Scientist: The target is a MarR family winged helix-turn-helix transcriptional regulator from Marinomonas, possibly just one domain of it: MPSNLDESLHRLIHCYKSQVKRTISDSHLDLHIGHIRALKCIRNIPKCSAQVISQRMNLDKSQVARIIKELLSKGHIEKHPNPDNHRSQLLLLTQSGQSVIDTMITLDSTTSAKMTHGLSEQEIKDFKHYAEIMIRNLCE

The starting design is a 67-residue minibinder: DDDDGRDPTDAELDRQFNEIADEALKIARAIYDRAERESGGDSKALPRAFLSALFIVYFFLRSFFFS

Modelled complex:
Amino acid sequence: MPSNLDESLHRLIHCYKSQVKRTISDSHLDLHIGHIRALKCIRNIPKCSAQVISQRMNLDKSQVARIIKELLSKGHIEKHPNPDNHRSQLLLLTQSGQSVIDTMITLDSTTSAKMTHGLSEQEIKDFKHYAEIMIRNLCE
Amino acid sequence: DDDDGRDPTDAELDRQFNEIADEALKIARAIYDRAERESGGDSKALPRAFLSALFIVYFFLRSFFFS
């Protein structure tokens, strides 16, 4: 792999990570990336529980319990009894939790638009095609 | 050890991010290397492969944070 590609990829990784962390910090939501990822699990996974989050994020029970406690305290999620399993509780987003997710979606859309600025429609179409092939190969 | 006040959950998530970034790099390198081997006379193949590698890394990183 040519050195200018490798350098560009590493620079992209660094800039993107820094941009995401800065954006969350500047939002004044007092949340970390762990909170954002957990909120997405709760939004996207039916019958989401602490165990589901632990498995999805590959975090241990104490790490997940801390995240859930903080999200409950900030009013972004709520607990409900699980009718299928008396020993677990279902987690659901509140309206404020959904607003956090909507903010993050907006930031993602803005970043995507900036990254693709200056690319032709055909270049974007070609990339989508390649990405779909690779997603199918990794997710099947 | 990491007793300087850094949250152990943040450290684990940074480690997971680096694993995702490493996988994205492997895929991007494979795509570029394939395009280089198969470029023939197409002068646009390598610039397209370079752009695709950058987008792949971006989409994997975005997936970690926003999917």
């Amino acid at each position: 792999m040519p050195s200018n590609l490798d350098e560009s990829l590493h620079r992209l990784i660094h800039c993107y990570k820094s941009q995401v962390k800065r954006t969350i910090s500047d939002s004044h939501l007092d949340l970390h990336i762990g909170h954002i990822r957990a909120l997405k699990c709760i939004r996207n996974i039916p019958k989401c529980s602490a165990q589901v989050i632990s498995q999805r994020m590959n975090l241990d029970k104490s790490q997940v319990a801390r995240i859930i406690k903080e999200l409950l305290s900030k009013g972004h999620i709520e607990k409900h009894p699980n009718p299928d399993n008396h020993r677990s509780q279902l987690l659901l987003l509140t309206q404020s939790g959904q607003s956090v997710i909507d903010t993050m979606i907006t930031l993602d859309s803005t970043t995507s638009a900036k990254m693709t600025h200056g690319l032709s429609e055909q270049e974007i179409k070609d990339f989508k095609h390649y990405a779909e092939i690779m997603i199918r190969n990794l997710c099947e | 050890d990491d007793d300087d006040g850094r949250d152990p959950t943040d450290a684990e998530l940074d480690r997971q991010f680096n694993e995702i970034a490493d996988e994205a790099l492997k895929i991007a390198r494979a795509i570029y290397d394939r395009a280089e081997r198969e470029s023939g006379g197409d002068s646009k193949a390598l610039p397209r492969a370079f752009l695709s590698a950058l987008f792949i890394v971006y989409f994997f990183l975005r997936s970690f944070f926003f999917s």

Where do they meet?

Colleague: The binder's two helices lie against a largely helical site. It includes the target's nonpolar Leu9, Ile13, Ile33 and Leu59, its aromatic Tyr16 and Phe127, and its charged Lys17, Arg37 and Asp108. All structures here are computed, and every verdict on binding comes from a predicted score for the interface, not a measurement. Each mutant carries one replacement in the binder and is compared with the reference, the best design so far.

Scientist: What does p.Asp7Asn do in the loop before the first helix?

Colleague: It leaves the score about level, so the starting design remains the reference. Aspartate has no lasting contact, and the uncharged asparagine only grazes the target's Arg66.

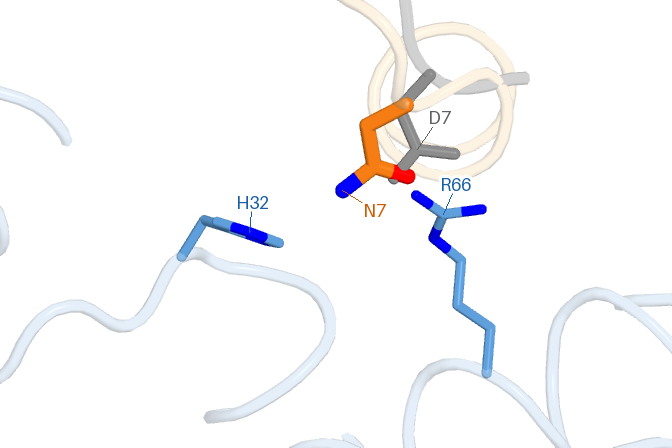
The p.Asp7Asn site near target His32 and Arg66, with the old side chain gray, the new one orange and target residues blue. Here and below, any dashes link polar atoms that lie close in one sampled model; the text follows the consensus of the predictions, so the two can differ.

Scientist: And p.Ser52Ala, in the second helix?

Colleague: That mutant is expected to be a stronger binder and becomes the reference. Serine brushes the target's Phe127 and Tyr130, alanine just Phe127, so added contact doesn't explain the gain. Alanine favors helices and has no hydroxyl needing a partner, which may suit this aromatic neighborhood.

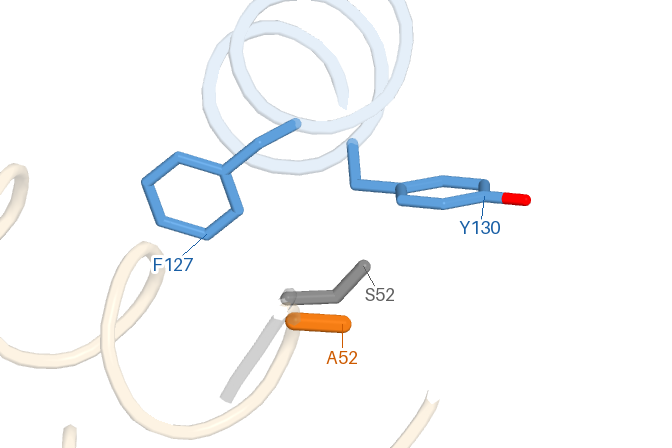
The replacement p.Ser52Ala beside target Phe127 and Tyr130.

Scientist: How does p.Gln16Phe fare in the first helix?

Colleague: It is far inferior by the score. Glutamine hydrogen-bonds to the target's backbone at Met57 and Asn58. A phenyl ring cannot make those bonds, a likely cause of the drop, though the mutant's placement is too uncertain to describe its contacts.

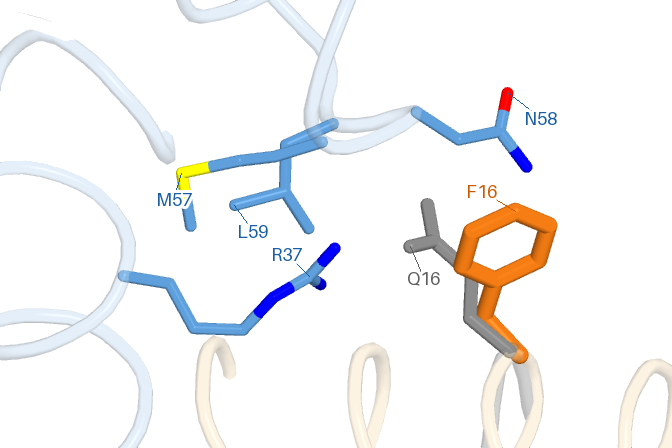
A view of p.Gln16Phe with target Arg37, Met57, Asn58 and Leu59.

Scientist: What about p.Phe59His, in the second helix?

Colleague: A much weaker binder is expected. Neither residue keeps a consistent hold on the target in this comparison, but the binder's Phe50 loses target Ser8, and its Val57 loses target Leu9 and Leu12. The more polar ring may unsettle how the helix sits, an indirect effect.

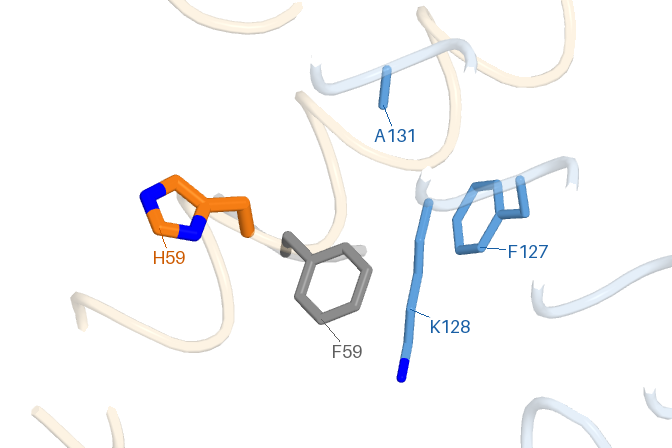
Target Phe127, Lys128 and Ala131 around p.Phe59His.

Scientist: Near the end of that helix, what comes of p.Phe65Tyr?

Colleague: It is superior by the score and takes over as the reference, keeping Ala52. Both rings rest against the target's Tyr16, Val20 and Ile33. Tyrosine preserves that fit while adding a hydroxyl, but no new hydrogen bond appears, so the contacts leave the gain unexplained.

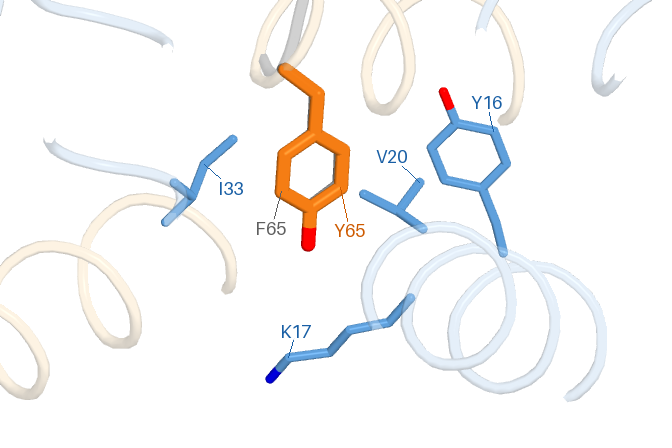
The replacement p.Phe65Tyr among target Tyr16, Lys17, Val20 and Ile33.

Scientist: And p.Phe55Met, midway along the same helix?

Colleague: This one is expected to be a weaker binder, so Phe55 stays. Either side chain meets the target's Phe127, and the mutant even gains contacts elsewhere. A rigid aromatic ring may simply fit against Phe127 better than a flexible chain does.

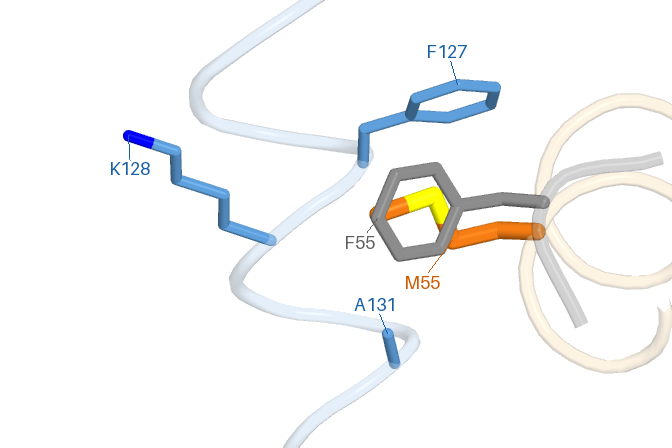
A view of p.Phe55Met with target Phe127, Lys128 and Ala131.

Scientist: What happens with p.Leu13Met, in the first helix?

Colleague: The mutant is expected to bind more strongly and is the new reference, retaining Ala52 and Tyr65. Leucine touches the target's Ile33 and Leu59. Methionine keeps both and also reaches Gly34, Arg37 and Met57, so its longer, unbranched chain probably fills this pocket more fully. The gain comes even though the binder's Asp7 now lies near the target's similarly charged Glu70.

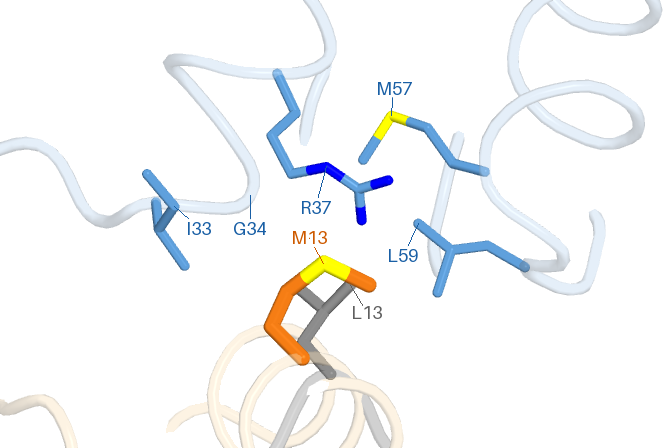
Target Ile33, Gly34, Arg37, Met57 and Leu59 around p.Leu13Met.

Scientist: Further along that helix, how does p.Ala28Val do?

Colleague: By the score, it is far inferior. Alanine skims the target's Leu9, while valine skims both Leu9 and Met1. Such light contacts hardly explain the drop. Valine is bulkier and less comfortable in a helix, so it may disturb the binder's own packing.

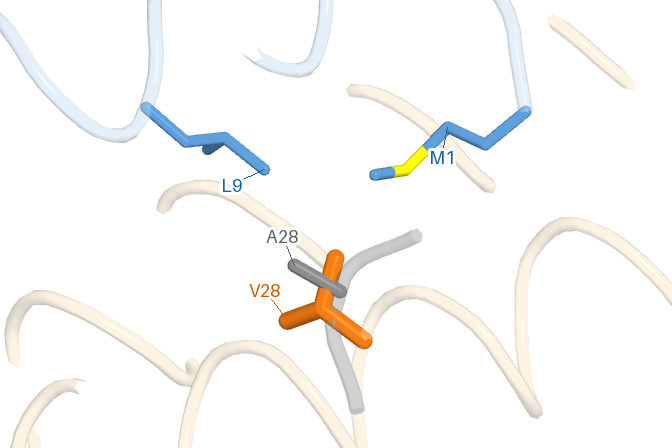
The replacement p.Ala28Val near target Met1 and Leu9.

Scientist: What does p.Tyr58Ile do in the second helix?

Colleague: It is expected to be a far weaker binder. Tyrosine lies against the target's Tyr16, Ser112 and Met115 and hydrogen-bonds to Ser112. Isoleucine keeps Met115 and picks up Leu12 but loses the rest. Hydrophobicity alone seems a poor substitute for a long ring with a polar tip.

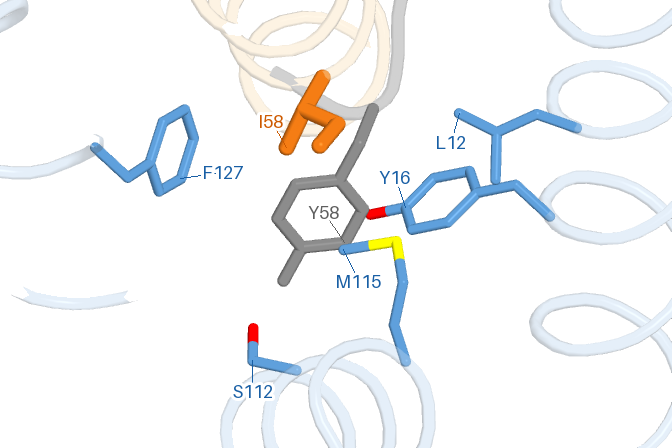
A view of p.Tyr58Ile with target Leu12, Tyr16, Ser112, Met115 and Phe127.

Scientist: And p.Glu12Ser, early in the first helix?

Colleague: The score puts it below the reference. Glutamate leans on the target's Leu59, whereas serine gives that up and hydrogen-bonds to target Gln63. The new bond apparently doesn't repay the lost packing, and serine is also a poorer helix former.

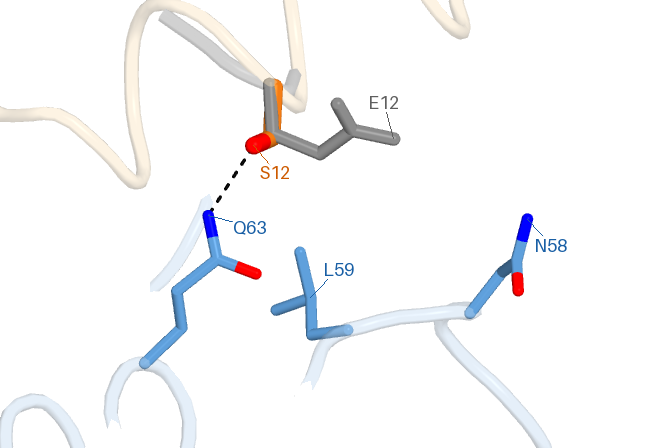
Target Asn58, Leu59 and Gln63 around p.Glu12Ser.

Scientist: How about p.Leu25Ile, also in that helix?

Colleague: Predicted binding is essentially unchanged, and the reference keeps leucine. Both isomers nestle against the target's Leu9, His10 and Ile13, so this patch seems to accept either branching pattern.

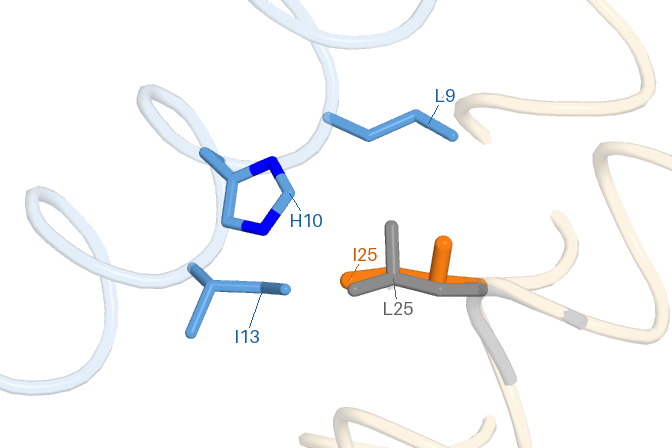
The replacement p.Leu25Ile against target Leu9, His10 and Ile13.

Scientist: Returning to the second helix, what does p.Tyr58Asp give?

Colleague: A mutant far inferior by the score, with no reliable placement on the target. Like isoleucine, aspartate lacks the ring and reach that let tyrosine span the target's Tyr16, Ser112 and Met115. It would also bring a charge into fairly nonpolar surroundings.

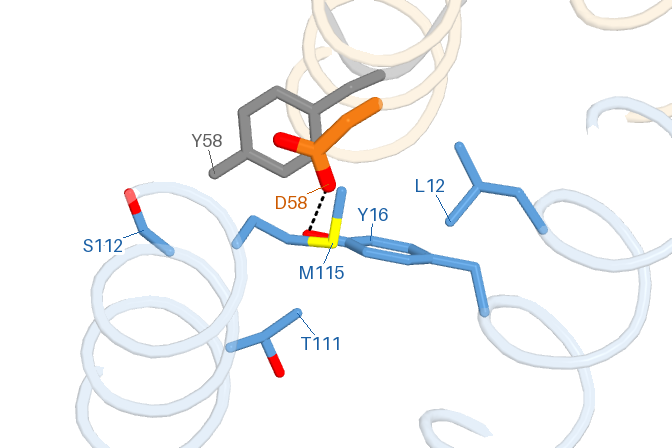
A view of p.Tyr58Asp with target Leu12, Tyr16, Thr111, Ser112 and Met115.

Scientist: What about p.Asp2Glu, in the opening loop?

Colleague: It ties with the reference, more or less, and isn't adopted. The charge is the same, and neither side chain settles against the target.

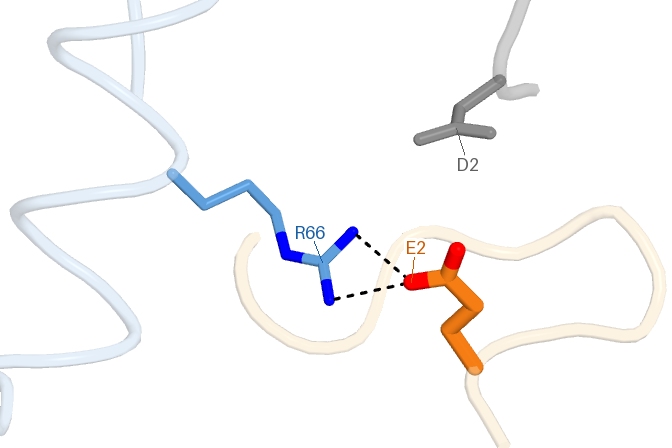
The p.Asp2Glu site and target Arg66, with the old binder overlaid on the new pose.

Scientist: And p.Glu36Phe, late in the first helix?

Colleague: Weaker binding is expected. Glutamate just reaches the target's Met1, and phenylalanine finds no regular partner. The contacts say little about why, though trading a soluble side chain for a nonpolar ring with no target surface to cover could be costly.

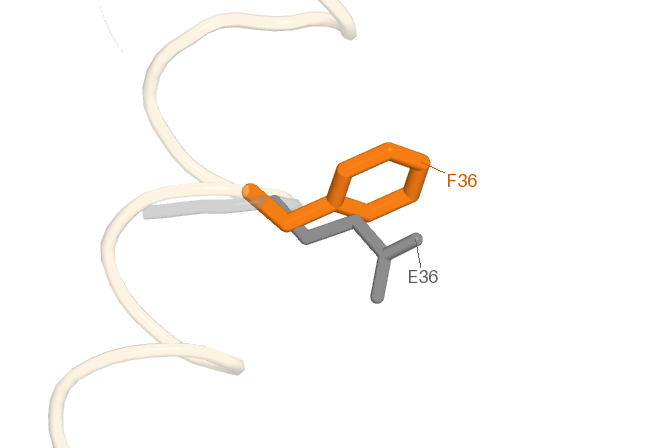
The p.Glu36Phe site, with the old binder overlaid on the new pose and no target residue near enough to draw.

Scientist: At the start of that helix, how does p.Thr9Val fare?

Colleague: It is neither superior nor inferior by the score, so threonine stays. Threonine touches the target's Ile67, and the similarly shaped valine touches Gln63 as well. The hydroxyl appears dispensable, and the added contact brings no clear benefit.

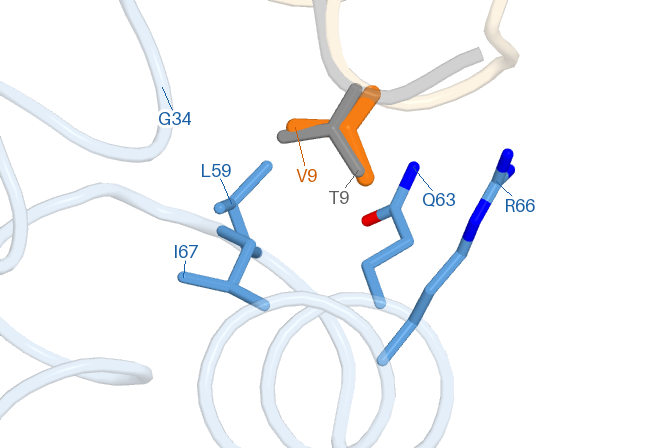
The replacement p.Thr9Val near target Leu59, Gln63, Arg66 and Ile67.

Scientist: What comes of p.Arg48Lys, in the second helix?

Colleague: About the same binding is expected, and the reference stands. Both residues are positive, and neither engages the target consistently.

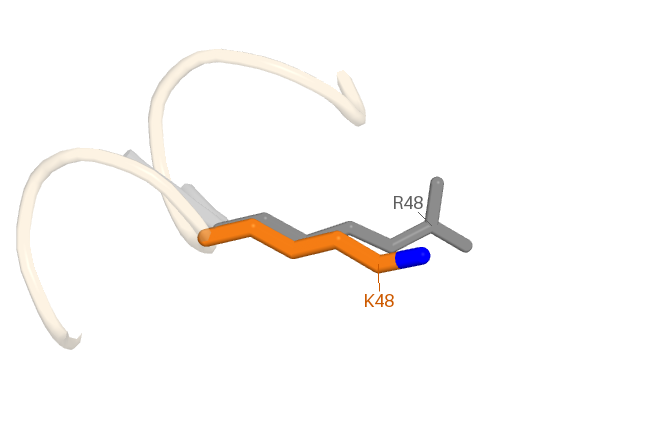
The p.Arg48Lys site, with no target residue near enough to draw.

Scientist: And p.Asp33Ala, in the first helix?

Colleague: The score hardly moves, so aspartate remains. It only brushes the target's Met1, and losing that touch with alanine seems to cost little.

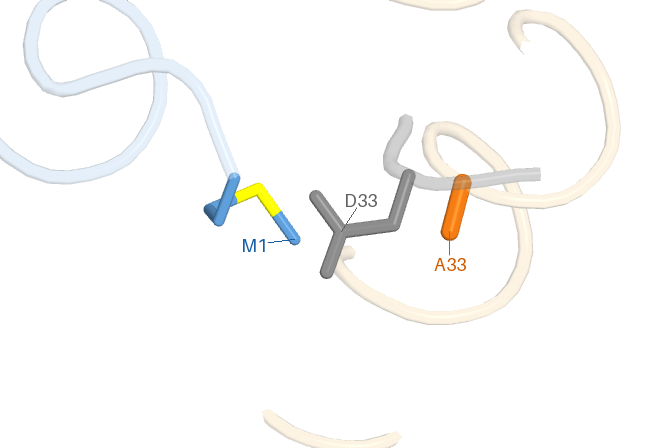
A view of p.Asp33Ala with target Met1.

Scientist: What does p.Asp4Glu do in the opening loop?

Colleague: It is expected to bind about as well as the reference and isn't kept. Lengthening the acidic side chain still gives it no lasting target contact.

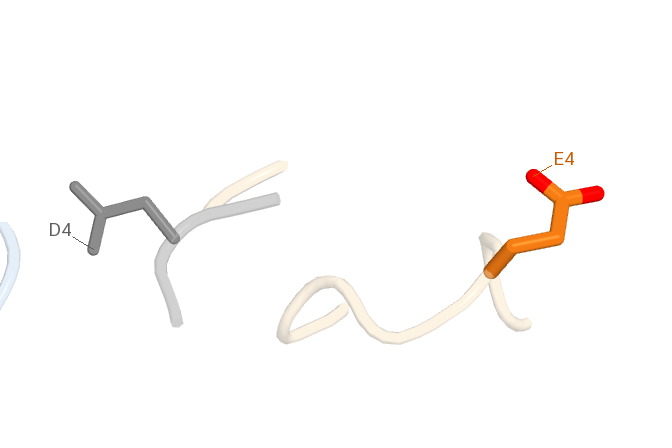
The p.Asp4Glu site, with the old binder overlaid on the new pose and no target residue in drawing range.

Scientist: Which design comes out best overall?

Colleague: The one combining p.Ser52Ala, p.Phe65Tyr and p.Leu13Met. It is far superior to the start by the score, and its interface is predicted with confidence.

Its sequence is: DDDDGRDPTDAEMDRQFNEIADEALKIARAIYDRAERESGGDSKALPRAFLAALFIVYFFLRSFYFS

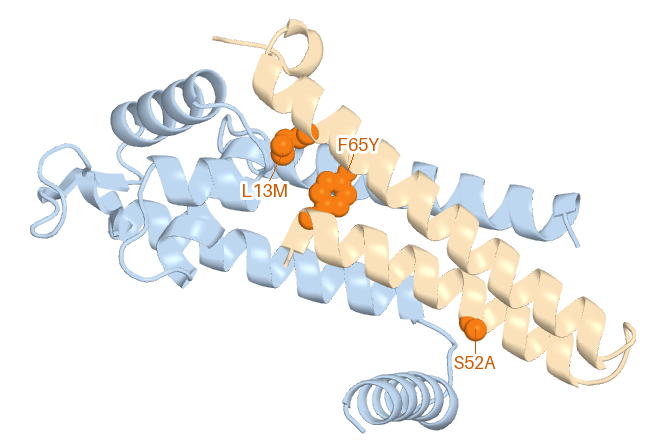
The whole final complex, with the target pale blue, the binder pale orange and the side chains that differ from the start as orange spheres.

Scientist: So what does this target want from a binder?

Colleague: The predictions favor a broad nonpolar face with well-placed polar groups. In the binder's first helix, that means a long, flexible Met13 by target Ile33 and Leu59, Gln16 bonding to the target's backbone, and leucine or isoleucine at 25 over target Leu9 and Ile13. In the second, they favor aromatic rings: Phe55 against target Phe127, Tyr58 reaching target Ser112, and Tyr65 against target Tyr16, Val20 and Ile33.

Salt bridges also appear in the model, from binder Asp14 to target Lys17 and Lys21, binder Arg29 to target Asp6, and binder Arg62 to target Asp108, though no mutant tests them.

Elsewhere in the binder, the predictions favor small alanines at 28 and 52, phenylalanine over histidine at 59, and glutamate at 12 and 36. They argue most strongly against shortening Tyr58, putting a nonpolar ring at 16, a polar ring at 59 or a branched side chain at 28, while conservative changes in the opening loop make little difference.